Engineer: The target is a diguanylate cyclase from Enterobacterales.

Target sequence: MKDNSACSSSALLFLDGDNFKYINDTWGHAAGELVLIEVAKRLAEFAGNRYQTYRLGGDEFAMVLYGVHSEYEVQRICAALSQLFNRPFELHNGQRITISLSIVFALT

Starting minibinder sequence: SVVIHVNPGNIEKLERRLDRLEKIIRKELEEAEREEAEEGIDHSGEIEFLRDILRLIKIMKEYLKRLRNQ

Co-folded model of the target and the binder:
């Protein structure tokens, strides 16, 4: 059983919205806020109790992955995160918005 | 779109994000340490976790510094 942090590889993921300014400009700041709330919600649900998510400011987020064993595993996690945002989110007026995220990571 | 890698064009941006994350983690660490010292609440697991994140940030910053110098 893995029981210490010294034996695990860790990764930091940095995530930011590609089109967040466009969403604000097109739909207004209230819609932009709802989009950010939805982004934060999806990231938190994905992370669960296993990973830790941090909001760095604006549309920028970070996620700490610990207990990862390879770059391939991190790439699979990033792909799964990206797929969460392929699902549009619906504004209160019925408008459907998709936000795309750019994810970069660094691995020890 | 998904970008999975560190490249020379993003080193400074990633360093700034690491600095912002470090500031958040240090603030959380200071609060956890204060609560343990002043209120007797056991935060030892959280403190260890936060210190591990700081070590990871330090390692990544050192790696990025070497990449910039290439």

Analyst: All structures and binding outcomes here are computed, not measured.

Engineer: How would I4V/L21E/I25V change the binder's engagement with the target?

Analyst: It greatly weakens predicted engagement, so the starting design remains our template. Binder L21, on the first helix, sits against target L12, Y54, L56 and A62, while binder I25 meets Y54 and binder I4 grazes target F105. The candidate cannot be placed reliably. A charge in that hydrophobic patch is the likeliest cause, though the valines may contribute.

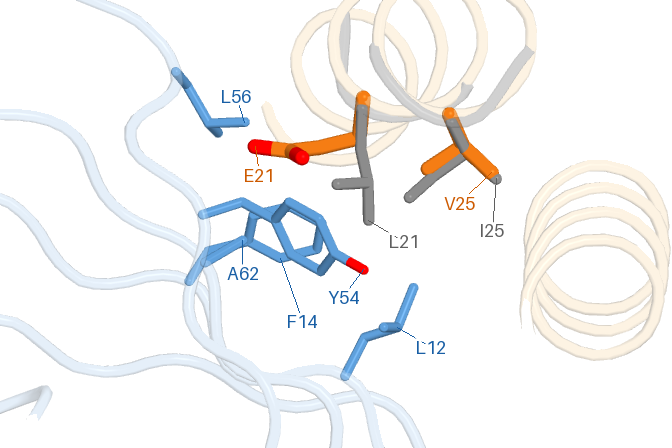
L21E and I25V laid onto the template's pose, with old side chains gray, new ones orange, and target L12, F14, Y54, L56 and A62 blue. In every panel, a dashed line is a polar contact in that particular model; the text counts only contacts that most of the models share.

Engineer: Does V2N/V6W/E28H reduce the binder's affinity?

Analyst: No, predicted affinity seems steady, and the template stays. In the binder's opening loop, position 2 has no lasting contact either way, while W6 newly reaches target V104. Binder H28 skims target Y54, as the glutamate does. The added contact brings no net benefit.

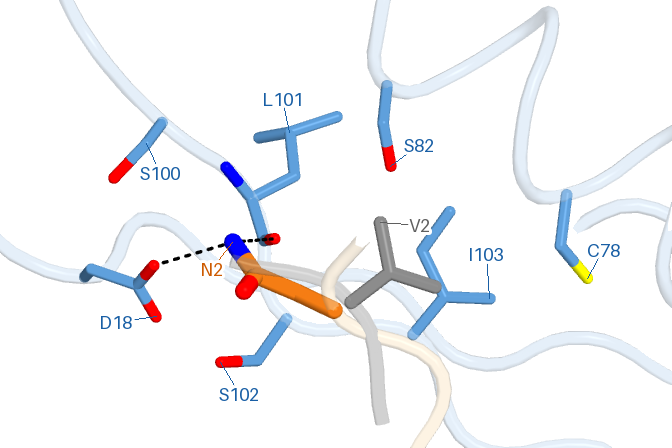
V2N, shown with target S100, L101, S102 and I103.

Engineer: Would L14A/M60Y be preferred over the template?

Analyst: No, neither is predicted to bind better. Alanine gives up binder L14's contact with target F14. On the second helix, binder Y60 keeps methionine's contacts with target L12 and A106, adds A11, L107 and T108, and hydrogen-bonds to the target backbone. The gain and loss may cancel.

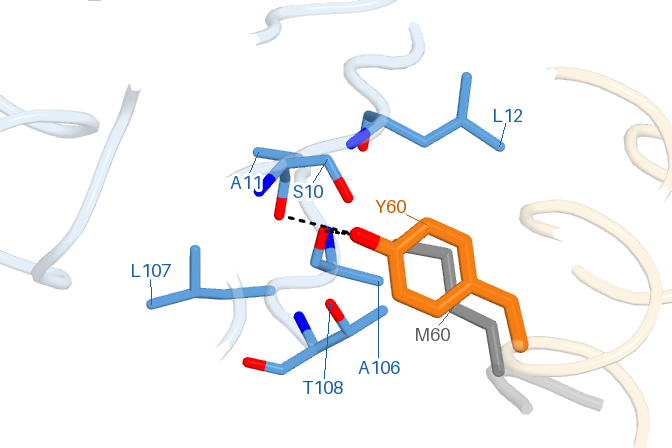
M60Y with target S10, A11, L12 and A106 to T108.

Engineer: Does S1L/V3N improve binding, or is it a liability?

Analyst: Neither; it's predicted to be neutral and isn't kept. The original loop residues have no settled contact. Binder L1 only brushes target T108, and binder N3 brushes target A106 and L107, probably too lightly to matter.

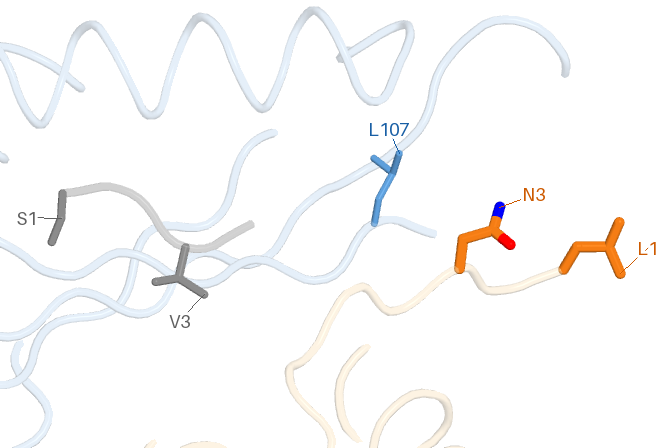
S1L and V3N with target L107, the old binder laid onto the new pose.

Engineer: How does F49Y compare with the template?

Analyst: It probably matches it in modelled binding, so phenylalanine stays. Either ring, on the second helix, rests against target Q52 and Y66, and the hydroxyl appears to add nothing useful. Elsewhere, binder I24 loses contact with target L56.

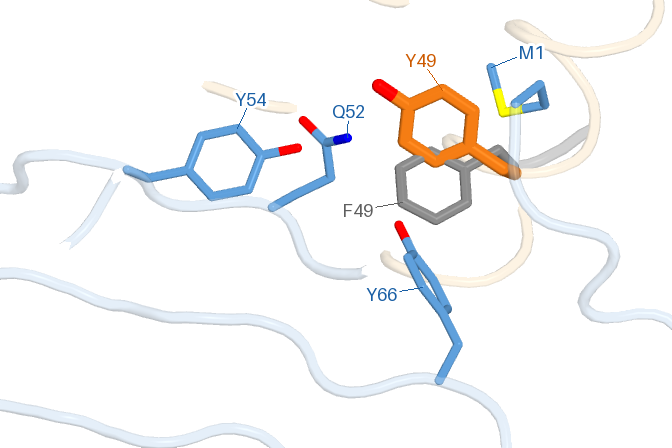
F49Y with target Q52, Y54 and Y66.

Engineer: What happens to affinity when R17Q/L21Q/L56V is introduced?

Analyst: Predicted affinity falls sharply, and the candidate is dropped with no trustworthy bound structure. In the template, binder R17 forms salt bridges with target D16 and E60, binder L21 fills the hydrophobic patch, and binder L56 meets target L12 and T108. Glutamine removes the charge at 17 and makes 21 polar. Both large losses so far replace L21, which implicates it without isolating it.

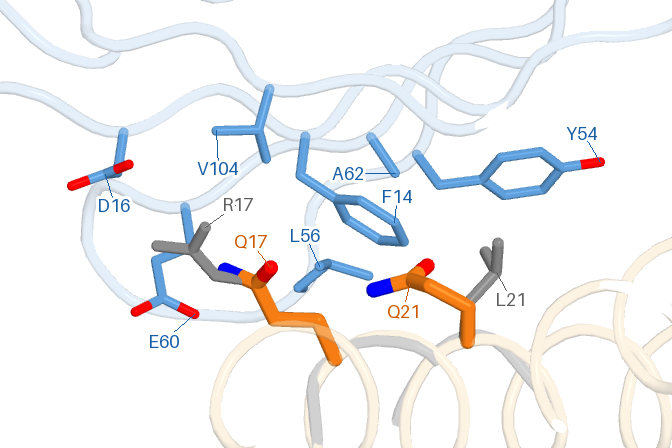
R17Q and L21Q laid onto the template's pose, with target F14, D16, Y54, L56 and E60.

Engineer: How would L56F in the binder change engagement?

Analyst: It leaves predicted engagement unchanged, so leucine stays. The ring keeps target L12 and T108 and also reaches A11, A106 and L107. Evidently, covering more surface from this second-helix position isn't enough.

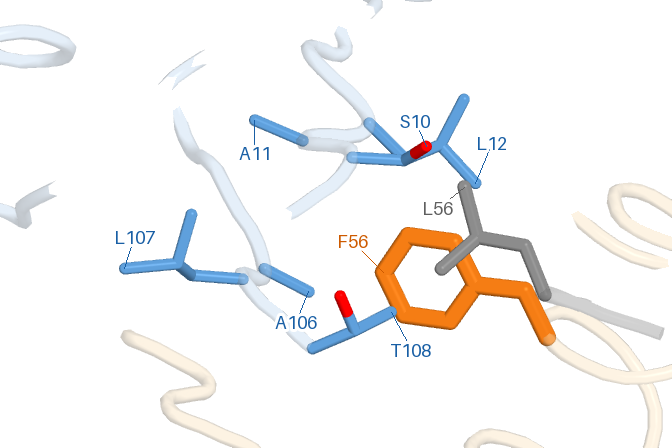
Binder L56F with target A11, L12 and A106 to T108.

Engineer: Does R20K reduce affinity?

Analyst: No, predicted affinity seems to increase, and this candidate becomes the template. From the first helix, both arginine and lysine lie against target L56 and pair with the negative charge of target E60. Binder I53 gains a contact with target Y54, so the fit may shift subtly, but the local contacts don't explain the improvement.

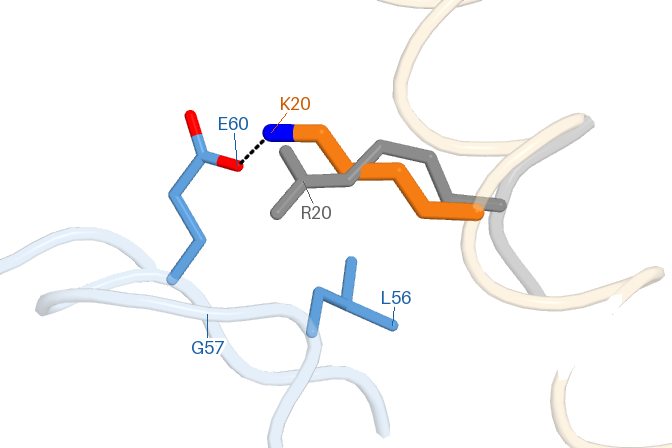
R20K with target L56, G57 and E60.

Engineer: Would K20L/D52S be preferred over this template?

Analyst: No, expected binding is about equal, so K20 stays. Leucine keeps the contact with target L56 but loses the E60 salt bridge, and serine gives up binder D52's faint touch on target Y66. Other contacts rearrange, with binder R17 now lying against target E60. The bridge from position 20 looks dispensable here.

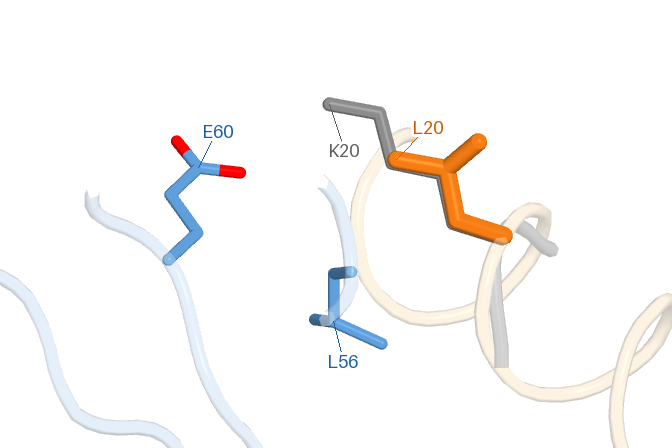
K20L with target L56 and E60.

Engineer: Does V2P/H5N/M60F improve binding, or is it a liability?

Analyst: It improves predicted binding greatly, and all three substitutions enter the template. Binder F60 keeps target L12 and A106 and extends to L107 and T108, a largely nonpolar surface suited to a ring. Binder N5 loses histidine's hydrogen bond to target E71 but keeps the backbone pairing with target F105, adding a side-chain hydrogen bond to that backbone and contact with V104. Binder P2 only skims target L107 and T108, while binder V3 gains contact with target E71. No single substitution can take the credit.

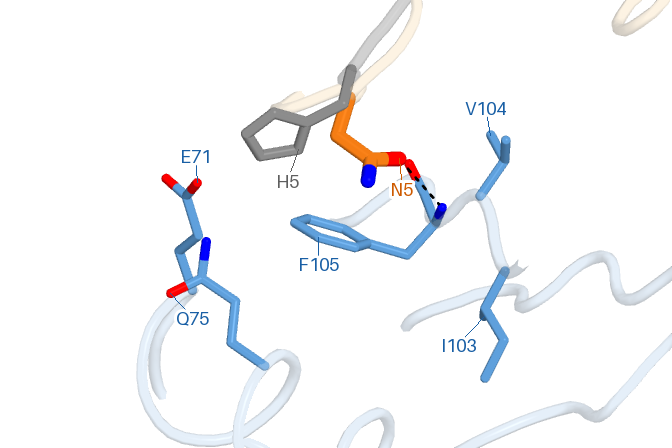
H5N with target E71, V104 and F105.

Engineer: Evaluate L18K/I57L against the template.

Analyst: It probably underperforms in modelled binding and is set aside. Binder L18 lies against target F14, a ring that lysine hardly reaches. Binder position 57 grazes target L12 either way. Binder F60 gains F14, but binder N5 loses its hydrogen bonds to target F105. A charge beside that hydrophobic surface may unsettle the fit, though I57L could contribute.

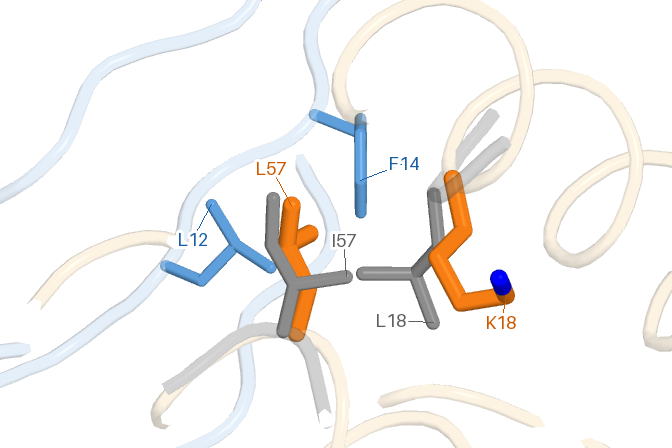
L18K and I57L with target L12 and F14.

Engineer: What happens to affinity with I24S/E28G?

Analyst: Computed affinity falls, so the template stands. Binder I24 covers target Y54 and L56, whereas serine only brushes Y54, and glycine loses binder E28's light touch on that ring. Binder R17 also loses its bridge to target E60. Lost hydrophobic cover may be responsible, and glycine may loosen the helix.

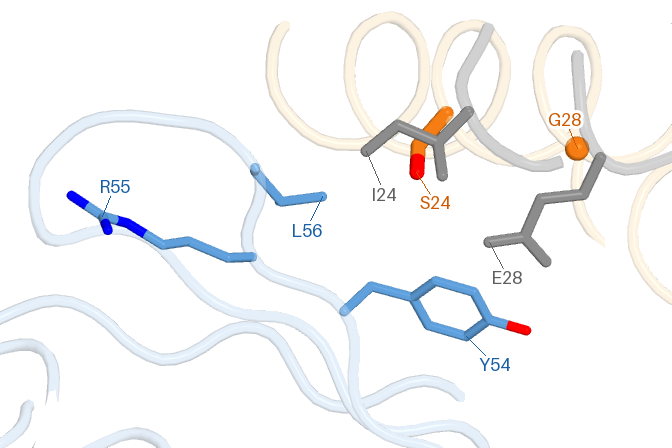
I24S and E28G with target Y54, R55 and L56.

Engineer: How would N5Y/F49V change engagement?

Analyst: It weakens predicted engagement and isn't kept. Binder Y5 still meets target F105, but without asparagine's hydrogen bonds or its contact with V104. Binder V49 keeps target Q52 and loses Y66. I suspect the lost backbone pairing, although the two effects aren't separated.

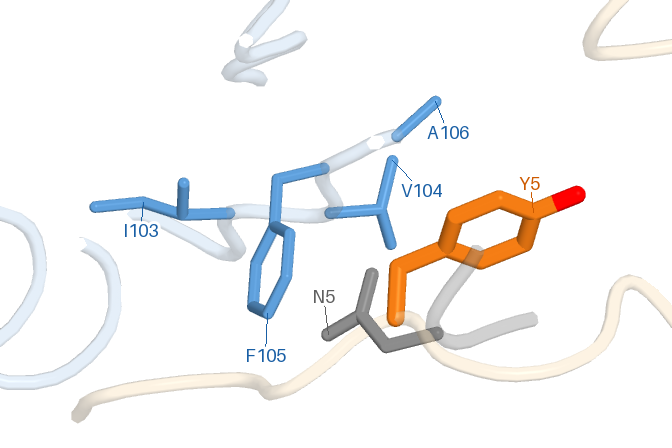
N5Y with target I103 to A106.

Engineer: Does R16L reduce affinity?

Analyst: No, predicted affinity seems steady, and arginine stays. Although binder position 16 is on the first helix, neither side chain makes a lasting target contact, which probably explains the indifference.

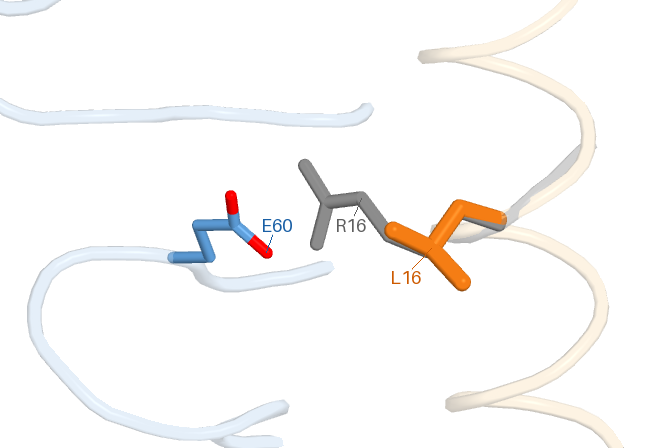
R16L with target E60.

Engineer: Would R16H/L50Q be preferred over the template?

Analyst: No, neither is expected to bind better. Binder position 16 again stays clear of the target. On the second helix, glutamine loses only binder L50's marginal contact with target Y54, apparently too small to miss.

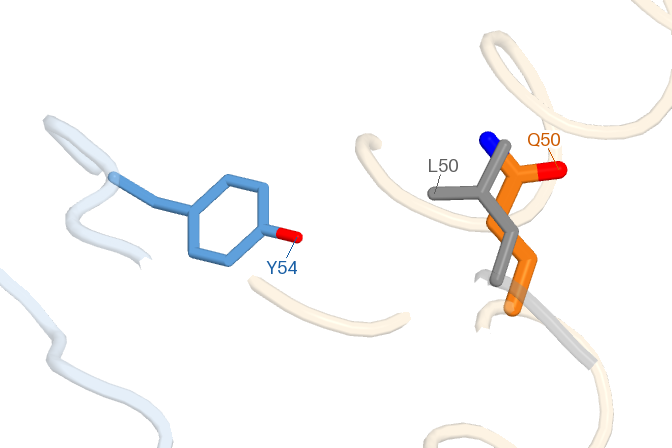
L50Q with target Y54.

Engineer: Does F49E/L56M improve binding, or is it a liability?

Analyst: It improves predicted binding, and both substitutions join the template. Glutamate gives up binder F49's contacts with target Q52 and Y66. Binder L56 by now meets target S10 and T108, and methionine adds S9, A11 and L12. Its flexible chain may follow this surface better than the earlier phenylalanine, but F49E could also contribute.

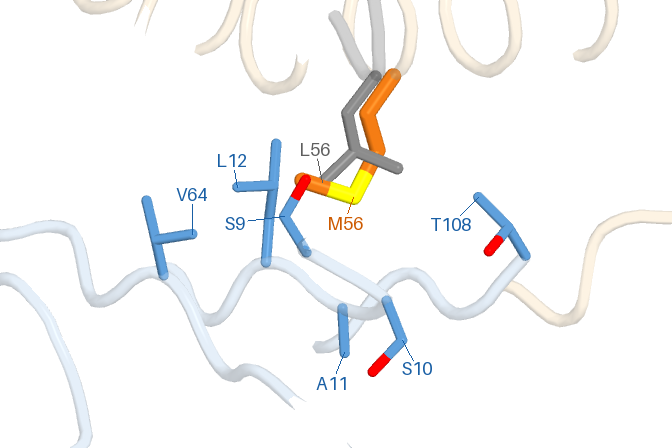
Binder L56M with target S9 to L12 and T108.

Engineer: Evaluate K20V/D52R against this template.

Analyst: It probably underperforms in computed binding and is dropped. Valine keeps target L56 but loses the E60 salt bridge. Binder position 52 trades glancing contacts with target S8 and S9 for S10 and Y66. Binder E49 gains a hydrogen bond to Y66, while binder R17 loses its packing against target D16. Since K20L/D52S tolerates losing the same bridge, valine's short, branched shape or the new arginine may be the problem.

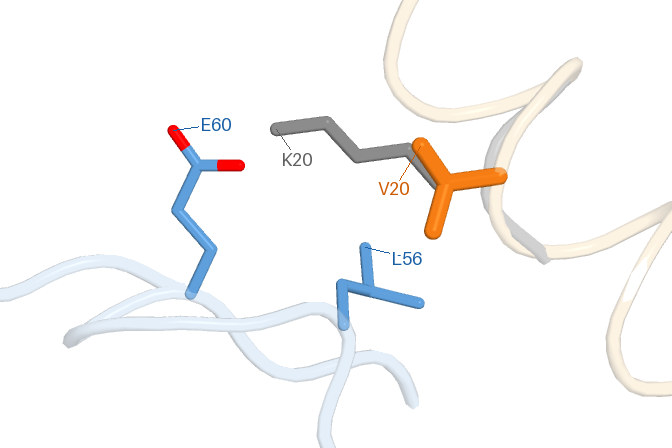
K20V with target L56 and E60.

Engineer: Which design is best overall?

Analyst: The one carrying V2P/H5N/R20K/F49E/L56M/M60F. It is predicted to bind far better than the start, with a confidently modelled interface.

Final sequence: SPVINVNPGNIEKLERRLDKLEKIIRKELEEAEREEAEEGIDHSGEIEELRDILRMIKIFKEYLKRLRNQ

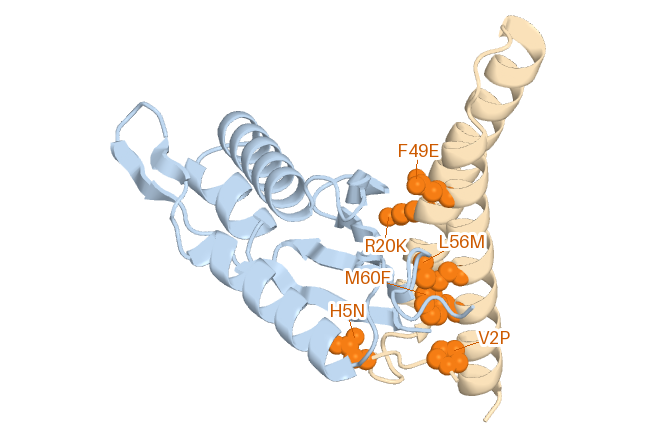
The final complex, with the target pale blue, the binder pale orange and side chains that differ from the start as orange spheres.

Engineer: What does this target want from a binder?

Analyst: The predictions favor a hydrophobic face on the first helix, with binder L14 and L18 on target F14, binder I24 and I25 on target Y54, and binder L21 between them. Beside that face, they favor positive charges: binder R17 pairs with target D16 and E60, and lysine beats arginine at binder position 20.

In the opening loop, binder V3 and N5 pair with the backbone of target L107 and F105, and asparagine supplies an extra hydrogen bond. On the second helix, the favored design uses nonpolar side chains: binder I53 on target V64, flexible binder M56 along target S9 to L12, and aromatic binder F60 against target L12 and A106 to T108. Binder position 16 tolerates change, and 49 needs no ring.

The predictions disfavor candidates with polar or charged residues at binder positions 18, 21 or 24, those that lose the backbone pairing at 5, and the K20V/D52R pair. Each warning comes from combined substitutions, so blame on any one position remains an inference.